# Fitting a two-helix face to ribonuclease T1

## The starting design and its seat

The target was ribonuclease T1 from Pleosporales, a member of a family of enzymes that cut RNA. The binder was a 66-residue minibinder. Everything below, structures and outcomes alike, was computed; nothing was measured in an assay.

Target sequence: MRFFAMTALLGLSVSALPTVENSVVARSASPEAIAEAVAESARLYARGKDIKYASMPSSNAACPATARYGAHTYTDNQIKVAFLGGAGLTAEGKQLGTNAYPHKYNSNQVLPNGCGSETQEFPILFDNDLYTGGSVQEVPDRVLYEAKDKGKNLLIKYCGVIRHGDGRDFVNCP

Starting binder sequence: QRYREALRAIRRLVRRVGRRSPEKRRALRRYLRSLRSVRPYFPSPASAYEFFLIMARSLEKLYGRQ

Modelled complex:
Amino acid sequence: MRFFAMTALLGLSVSALPTVENSVVARSASPEAIAEAVAESARLYARGKDIKYASMPSSNAACPATARYGAHTYTDNQIKVAFLGGAGLTAEGKQLGTNAYPHKYNSNQVLPNGCGSETQEFPILFDNDLYTGGSVQEVPDRVLYEAKDKGKNLLIKYCGVIRHGDGRDFVNCP
Amino acid sequence: QRYREALRAIRRLVRRVGRRSPEKRRALRRYLRSLRSVRPYFPSPASAYEFFLIMARSLEKLYGRQ
């Protein structure tokens, strides 16, 4: 019916329920939603943007053990690699891999450092390398940053590291 | 001192890649500019050097393919 453009607005549209929070699969990266996000990003960032940083990672992040992955502490430098690498791709309007990272973080969970709806997620790897577009089936962790378009500049704010939990939830890595 | 060596590695990558791709050159120059701006956020020269070495290796992997 014609309402899908309206109804989906309020919380993602799998069941046409605007208030479903953090378990709705339709708010995740379907192929169609990924393709649309990639196309919009390419139009917006066709010539890239200079970056200004509102905040930076300044401490380690300790991700708790889950059923599939042991506890892991990312060093400040590892977090900076993922953060600055992802932010640079956002500023160029580029995405990597079949899941098109970086892309919008689509969860209603409370974010570290008070970040909001313009938050991006990008994979952070257990080793000291940048994610370059491979499979993320064995990559449970994401760095989060808010990216606000200020015309000539992109304003980037570090938001923390999160891990896919055992269910559908994310857990913070404090 | 060693921090400058890591930045030189990134500059060499910019020149090498830029001869073949103006688009990649612009992207890498933007990265380099951004990376230079974050130096004050490192608690020591050693941590900055480590970070810039890792980033140089990663950017080579991402952009250095022919």

The starting design was modelled with its helices 2 and 3 against the target. The target offered a helix running from N77 to E92, a strand containing D50, I51 and Y53, and loops around K49, M56, L96 and L130. Binder helix 2 brought charge and polarity: R30 and R33 paired with the target's acids D50 and E92, S34 hydrogen-bonded to target Y53, and Y31 reached backbone at G85 and L89. Binder helix 3 was greasier, with F51, I54 and M55 on target V81 and L62 on target L96 and T132. This was the first working design.

## Helix 3 beside the L130 loop

The first mutation was S58G, on binder helix 3, and the predicted outcome for binding was an improvement. S58 had hydrogen-bonded to the backbone of target L130 and rested against that residue. G58, with no side chain, only grazed target L130 and T132, while the binder's I54 gained contact with target D129. The contacts alone do not explain why losing a hydrogen bond helped. G58 was carried forward.

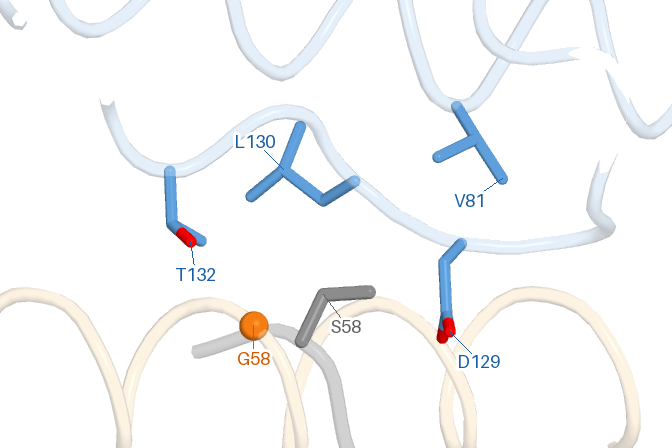
Close-up of S58G, with the old side chain gray, the new residue orange, and target residues V81, D129, L130 and T132 blue. Here and below, any dashes link polar atoms that lie close in one sampled model; the text follows the consensus of the predictions, so the two can differ.

## The D50 strand and the helix edges

The thing to know about R33H, on binder helix 2, is that it was predicted to leave the interaction with the target about as it was. R33 had formed a salt bridge with target D50; H33 made only slight contact there. Histidine is shorter and often uncharged, so the salt bridge probably added little overall. The working design kept R33.

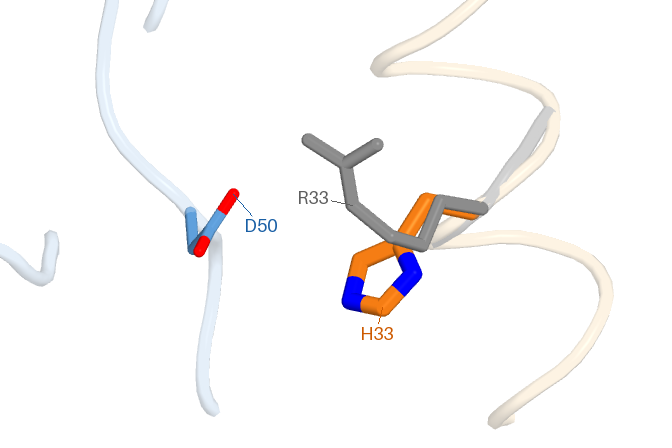
Close-up of R33H beside target residue D50.

Against the working design, S47M/K61F was predicted to lose heavily on binding. Both positions lie on binder helix 3. M47 kept the hydrogen bond from its own backbone to target N77, and F61 still touched target T132, as K61 had. The listed contacts therefore do not account for the loss, and the pair cannot be separated. Neither mutation was kept.

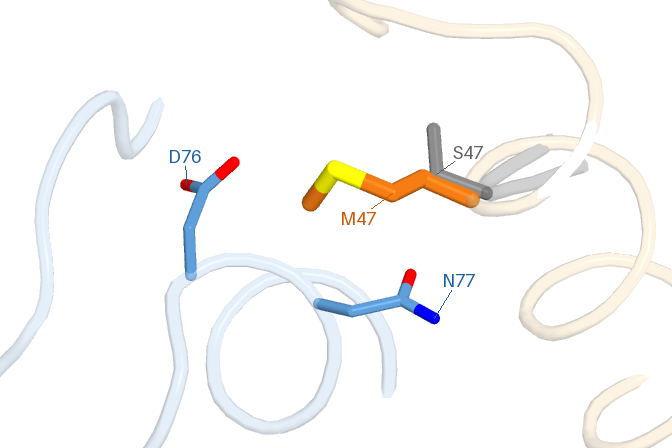
Close-up of S47M near target residues D76 and N77.

R33A/K61A left predicted affinity essentially unaltered. A33 gave up the salt bridge with target D50, and A61 barely met target T132. Elsewhere, the binder's V38 gained target K80 and L62 gained target L130, while E50 lost a hydrogen bond to target N128 and I54 lost D129. As with R33H, the charge at 33 appeared dispensable. The working design stood.

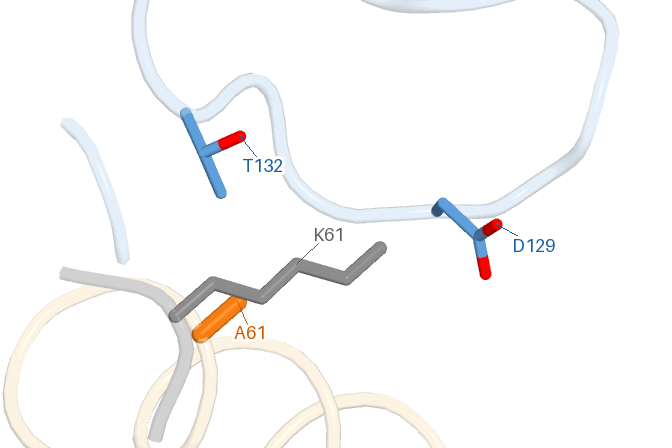
Close-up of K61A near target residues D129 and T132.

As a variant of the working design, S34K was predicted to be a weaker binder of the target. S34, on binder helix 2, had hydrogen-bonded to target Y53. K34 instead reached the backbone of target K49, lay against I51 and A91, and formed a salt bridge with E92. In exchange, the binder's A27 lost its contact with E92 and Y31 lost its hydrogen bond to the backbone of L89. The long, charged lysine probably won its contacts at its neighbours' expense. S34 stayed.

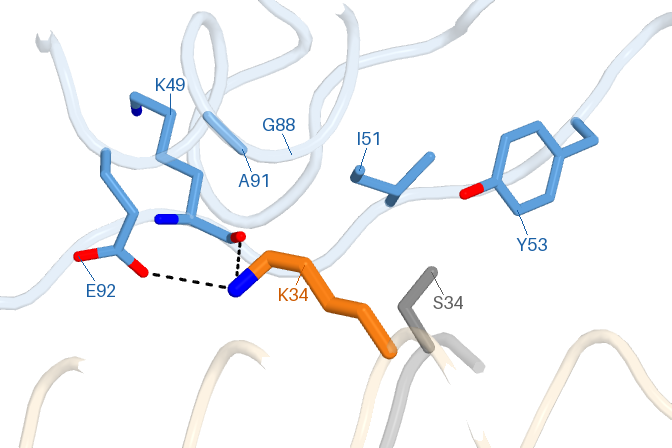
Close-up of S34K among target residues K49, I51, Y53, G88, A91 and E92.

## From G88 to the L96 and T132 loops

The Y31I/I54T/L62I/Y63F variant was predicted to associate more readily with the target than the working design. I31, on binder helix 2, gave up the tyrosine's hydrogen bonds to the backbone of G85 and L89 but touched target G88 and E92. On helix 3, T54 kept V81 and D129 while losing N128; I62 added K94 to L96 and T132; and F63 settled against L89 and K94, which Y63 had only grazed. Greater nonpolar contact may have outweighed the lost hydrogen bonds, though no single mutation can claim the gain. All four were carried forward.

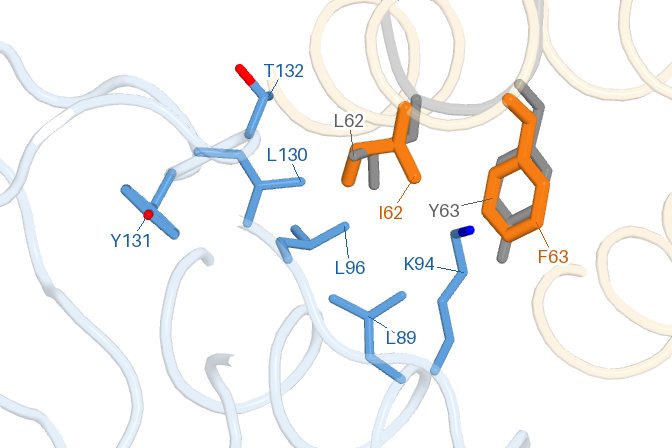
Close-up of L62I and Y63F near target residues L89, K94, L96, L130, Y131 and T132.

Next came S34Q/Y41M/I62Q/F63Y, and the predicted outcome was a large decline. Q34 hydrogen-bonded to target Y53 and to the backbone of L84, and M41 stayed on M56 as Y41 had. Q62 kept L96 and T132 and added a hydrogen bond to the backbone of Y131, but lost K94. Y63 fell back to a light touch on L89, and the binder's I31 lost G88 and E92. Placing polar groups where I62 and F63 had been nonpolar may have cost more than the new hydrogen bonds returned. All four were dropped.

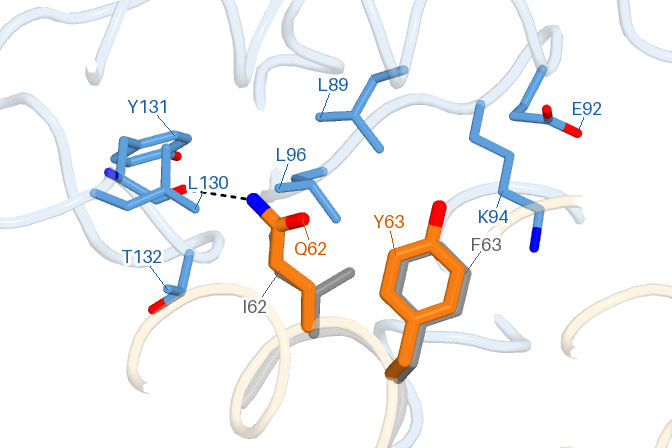
Close-up of I62Q and F63Y near target residues L89, E92, K94, L96, L130, Y131 and T132.

The thing to know about I62W, tested alone, is that it was predicted to weaken the interaction greatly. W62 touched more of the target than I62 did, adding G85, L89 and L130 and a hydrogen bond to the backbone of Y131, though it lost K94. More contact did not mean better predicted binding here; the bulky indole was probably too large for the site. I62 was retained.

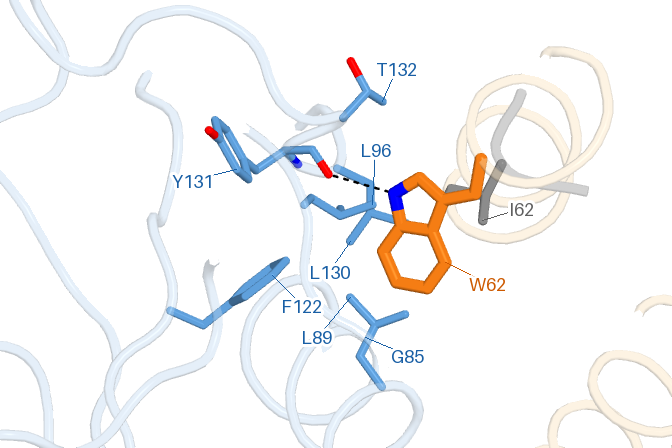
Close-up of I62W among target residues G85, L89, L96, F122, L130, Y131 and T132.

Against the working design, I31M/S34Y/F51W/I62L was predicted to lose by a wide margin. The model did not settle on a reliable placement for this variant, so its contacts cannot be read. What was at stake was clear from the working design: I31 on target G88 and E92, S34 on I51, F51 on K80, V81 and L84, and I62 on K94, L96 and T132. The blame cannot be divided among the four, and none was kept.

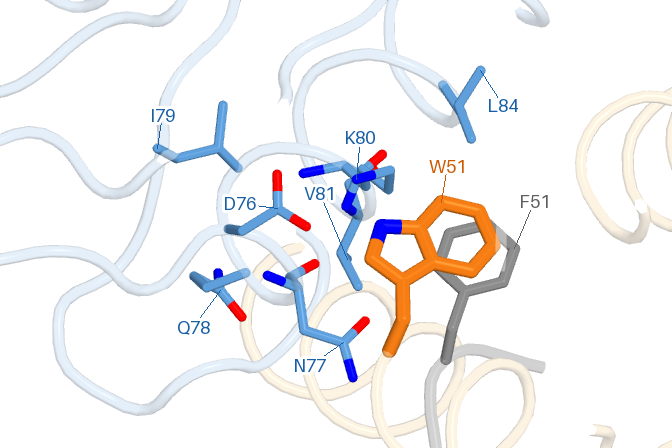
Close-up of F51W, laid onto the earlier design's pose, near target residues D76 to V81 and L84.

R65N, in the loop after binder helix 3, left predicted affinity about unaltered. R65 had only brushed target T132, and N65 made no lasting contact. A residue with so little to lose probably mattered little. R65 remained.

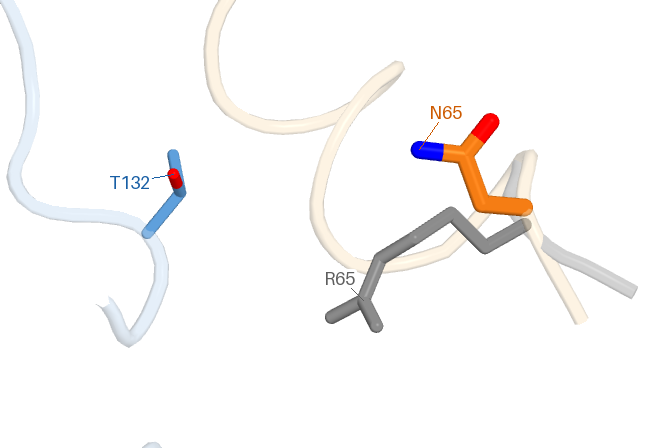
Close-up of R65N near target residue T132.

## The V81 and L84 face

As a variant of the working design, Y41E/F51V was predicted to be a stronger binder of the target. E41, on binder helix 2, still touched target M56. On helix 3, V51 kept K80 and V81, exchanging L84 for N77. Around them, the binder's L35 took up L84, S34 hydrogen-bonded to Y53 and S47 to N77, while I31 lost E92 and R57 lost its salt bridge with D129. The smaller valine may have let its neighbours settle closer, but the two mutations were not separated. Both were carried forward.

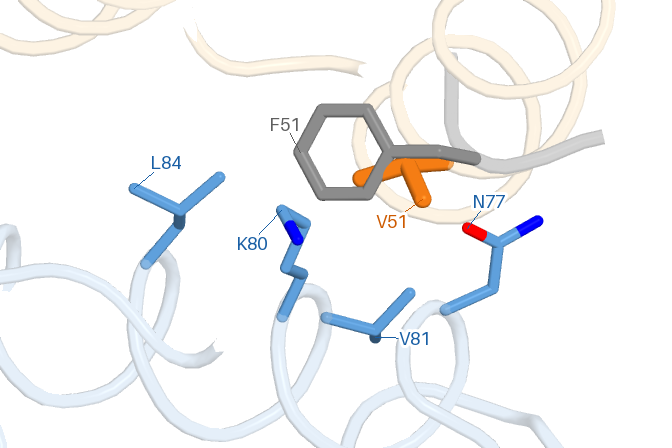
Close-up of F51V near target residues N77, K80, V81 and L84.

The S47D/L59F variant, with both changes on binder helix 3, was predicted to associate less readily with the target than the working design. D47 kept the hydrogen bond to target N77 and rested against it. F59 pressed on G85 and L130, where L59 had barely reached L130, and the binder's M55 lost contact with those same two residues. The larger phenylalanine probably displaced M55. The working design was unchanged.

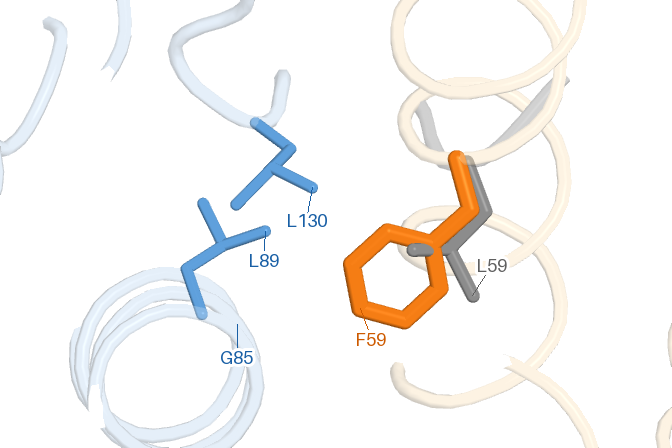
Close-up of L59F near target residues G85, L89 and L130.

A27L/S34A/S47G/I62R followed, and the predicted outcome was a steep decline. Again the modelled placement was too uncertain to read new contacts. The variant put at risk A27 on target E92, the hydrogen bonds from S34 to Y53 and S47 to N77, and I62's nonpolar contacts. Which mutation did the harm remains unknown. All were dropped.

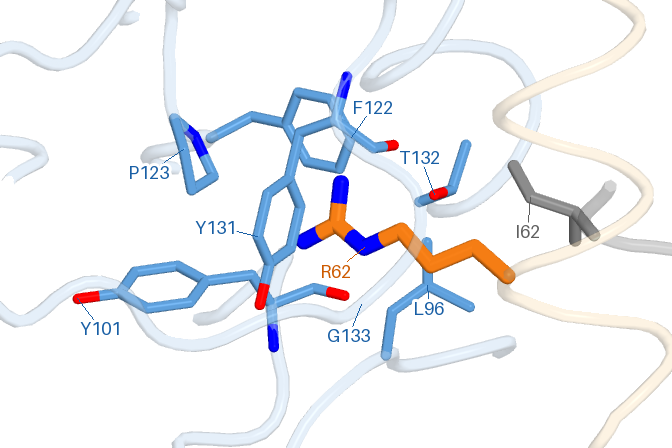
Close-up of I62R, laid onto the earlier design's pose, near target residues L96, Y101, F122, P123, Y131, T132 and G133.

The thing to know about S34A/V51Y is that it was predicted to weaken the interaction severely. A34 lost the hydrogen bond to target Y53 and touched I51 instead. Y51 left N77 for L84, and the binder's S47 and E50 both lost their hydrogen bonds to N77, while M55 lost L84. The bulkier tyrosine probably crowded out these neighbours. S34 and V51 stayed.

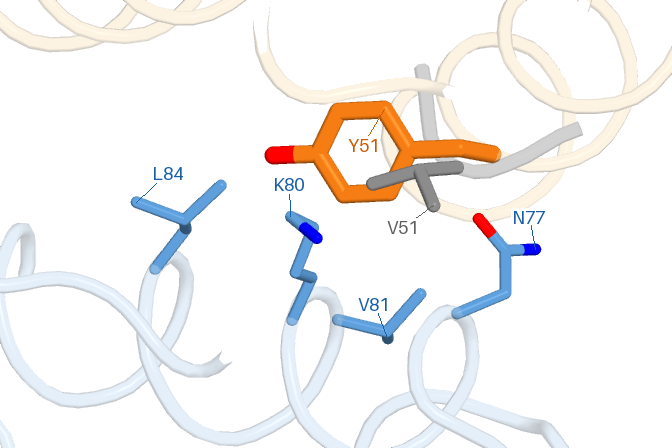
Close-up of V51Y near target residues N77, K80, V81 and L84.

Against the working design, M55L, alone on binder helix 3, was predicted to lose on binding. L55 kept target V81, L84 and L130 but lost G85. The binder's S34 switched its hydrogen bond from Y53 to the backbone of I51, and V38 lost L84. Leucine's different shape probably filled this spot less well. M55 was kept.

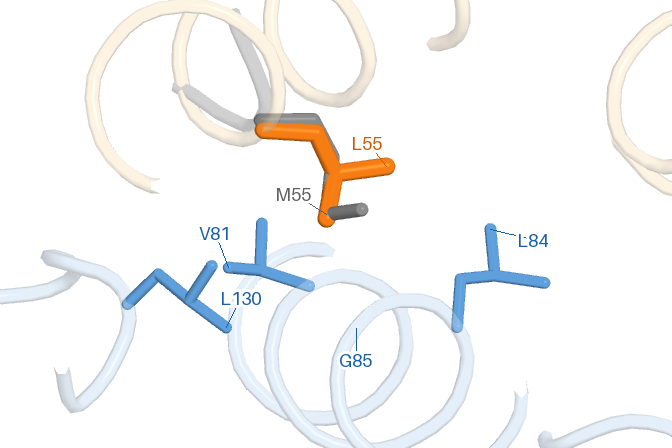
Close-up of M55L near target residues V81, L84, G85 and L130.

R30L/R33K/E50R/V51F left predicted affinity badly compromised. L30 still touched target E92 but lost the salt bridge with it and its contacts with K49 and D50. K33 preserved the salt bridge with D50. R50 lost E50's hydrogen bond to N77, and F51 exchanged N77 for L84. Lost charge pairing at 30 may have contributed, but the four cannot be untangled. None was adopted.

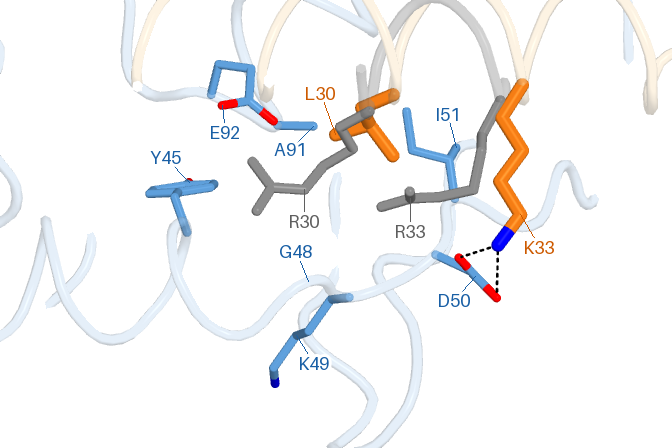
Close-up of R30L and R33K near target residues Y45, G48, K49, D50, I51, A91 and E92.

As a variant of the working design, S47D alone was predicted to be about as effective a binder. D47 kept the hydrogen bond to target N77 and added contact with it, and the binder's E50 gained a hydrogen bond to N128. Both side chains are polar, which probably suits N77 equally. This also suggests that L59F was the main burden in the earlier pair. S47 was retained.

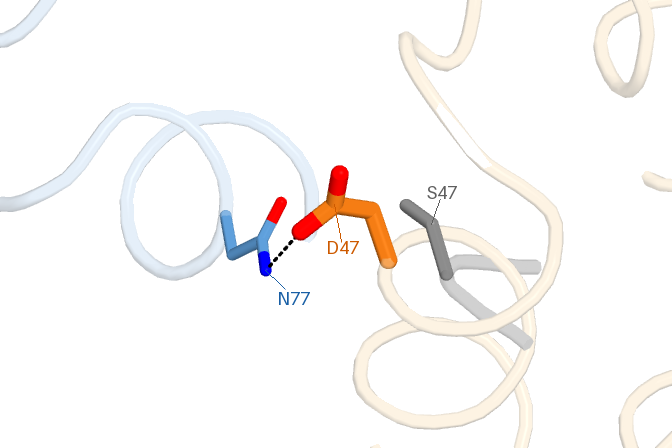
Close-up of S47D beside target residue N77.

The L35M/M55F variant was predicted to associate far less readily with the target than the working design. M35, on helix 2, lost target L84. F55, on helix 3, kept L84, G85 and L130 but lost V81, while the binder's I31 lost G88 and F63 lost L89. The rigid aromatic ring may have fitted poorly, though L35M could share the blame. Neither was kept.

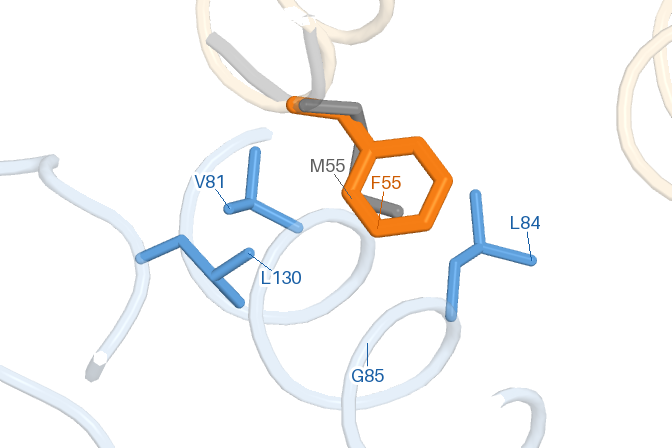
Close-up of M55F near target residues V81, L84, G85 and L130.

## The finished design

The best design was therefore the one reached with Y41E/F51V, which also carried S58G and Y31I/I54T/L62I/Y63F. It was predicted to bind far better than the starting design, with a confidently modelled interface.

Final binder sequence: QRYREALRAIRRLVRRVGRRSPEKRRALRRILRSLRSVRPEFPSPASAYEVFLTMARGLEKIFGRQ

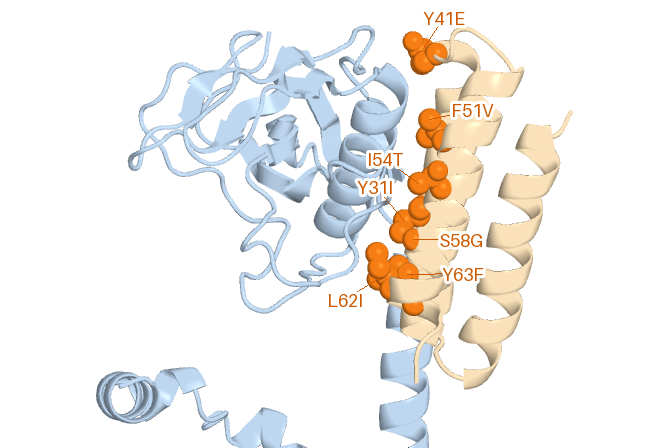
The whole final complex, target pale blue and binder pale orange, with side chains that differ from the start as orange spheres.

## What this target wants from a binder

The predictions favor a nonpolar helix 3 face of carefully chosen size. Position 55 wants methionine against target V81, L84, G85 and L130: leucine alone did worse, and phenylalanine failed in a pair. Position 62 wants isoleucine against K94, L96 and T132; tryptophan alone was much worse, while glutamine and arginine appeared only in failed combinations. Valine at 51 and phenylalanine at 63 belonged to improved groups, so their separate worth is less certain.

On helix 2, a small serine at 34 near Y53 is favored over lysine; alanine, glutamine and tyrosine there failed only in company. Keeping R30 near E92 looks prudent but was not tested alone. At 33, the salt bridge with D50 seems optional. Position 47 accepts serine or aspartate beside N77, and glycine at 58 is favored. Above all, avoid judging a mutation by contacts gained: W62 and K34 both found new partners, and both were predicted to bind worse.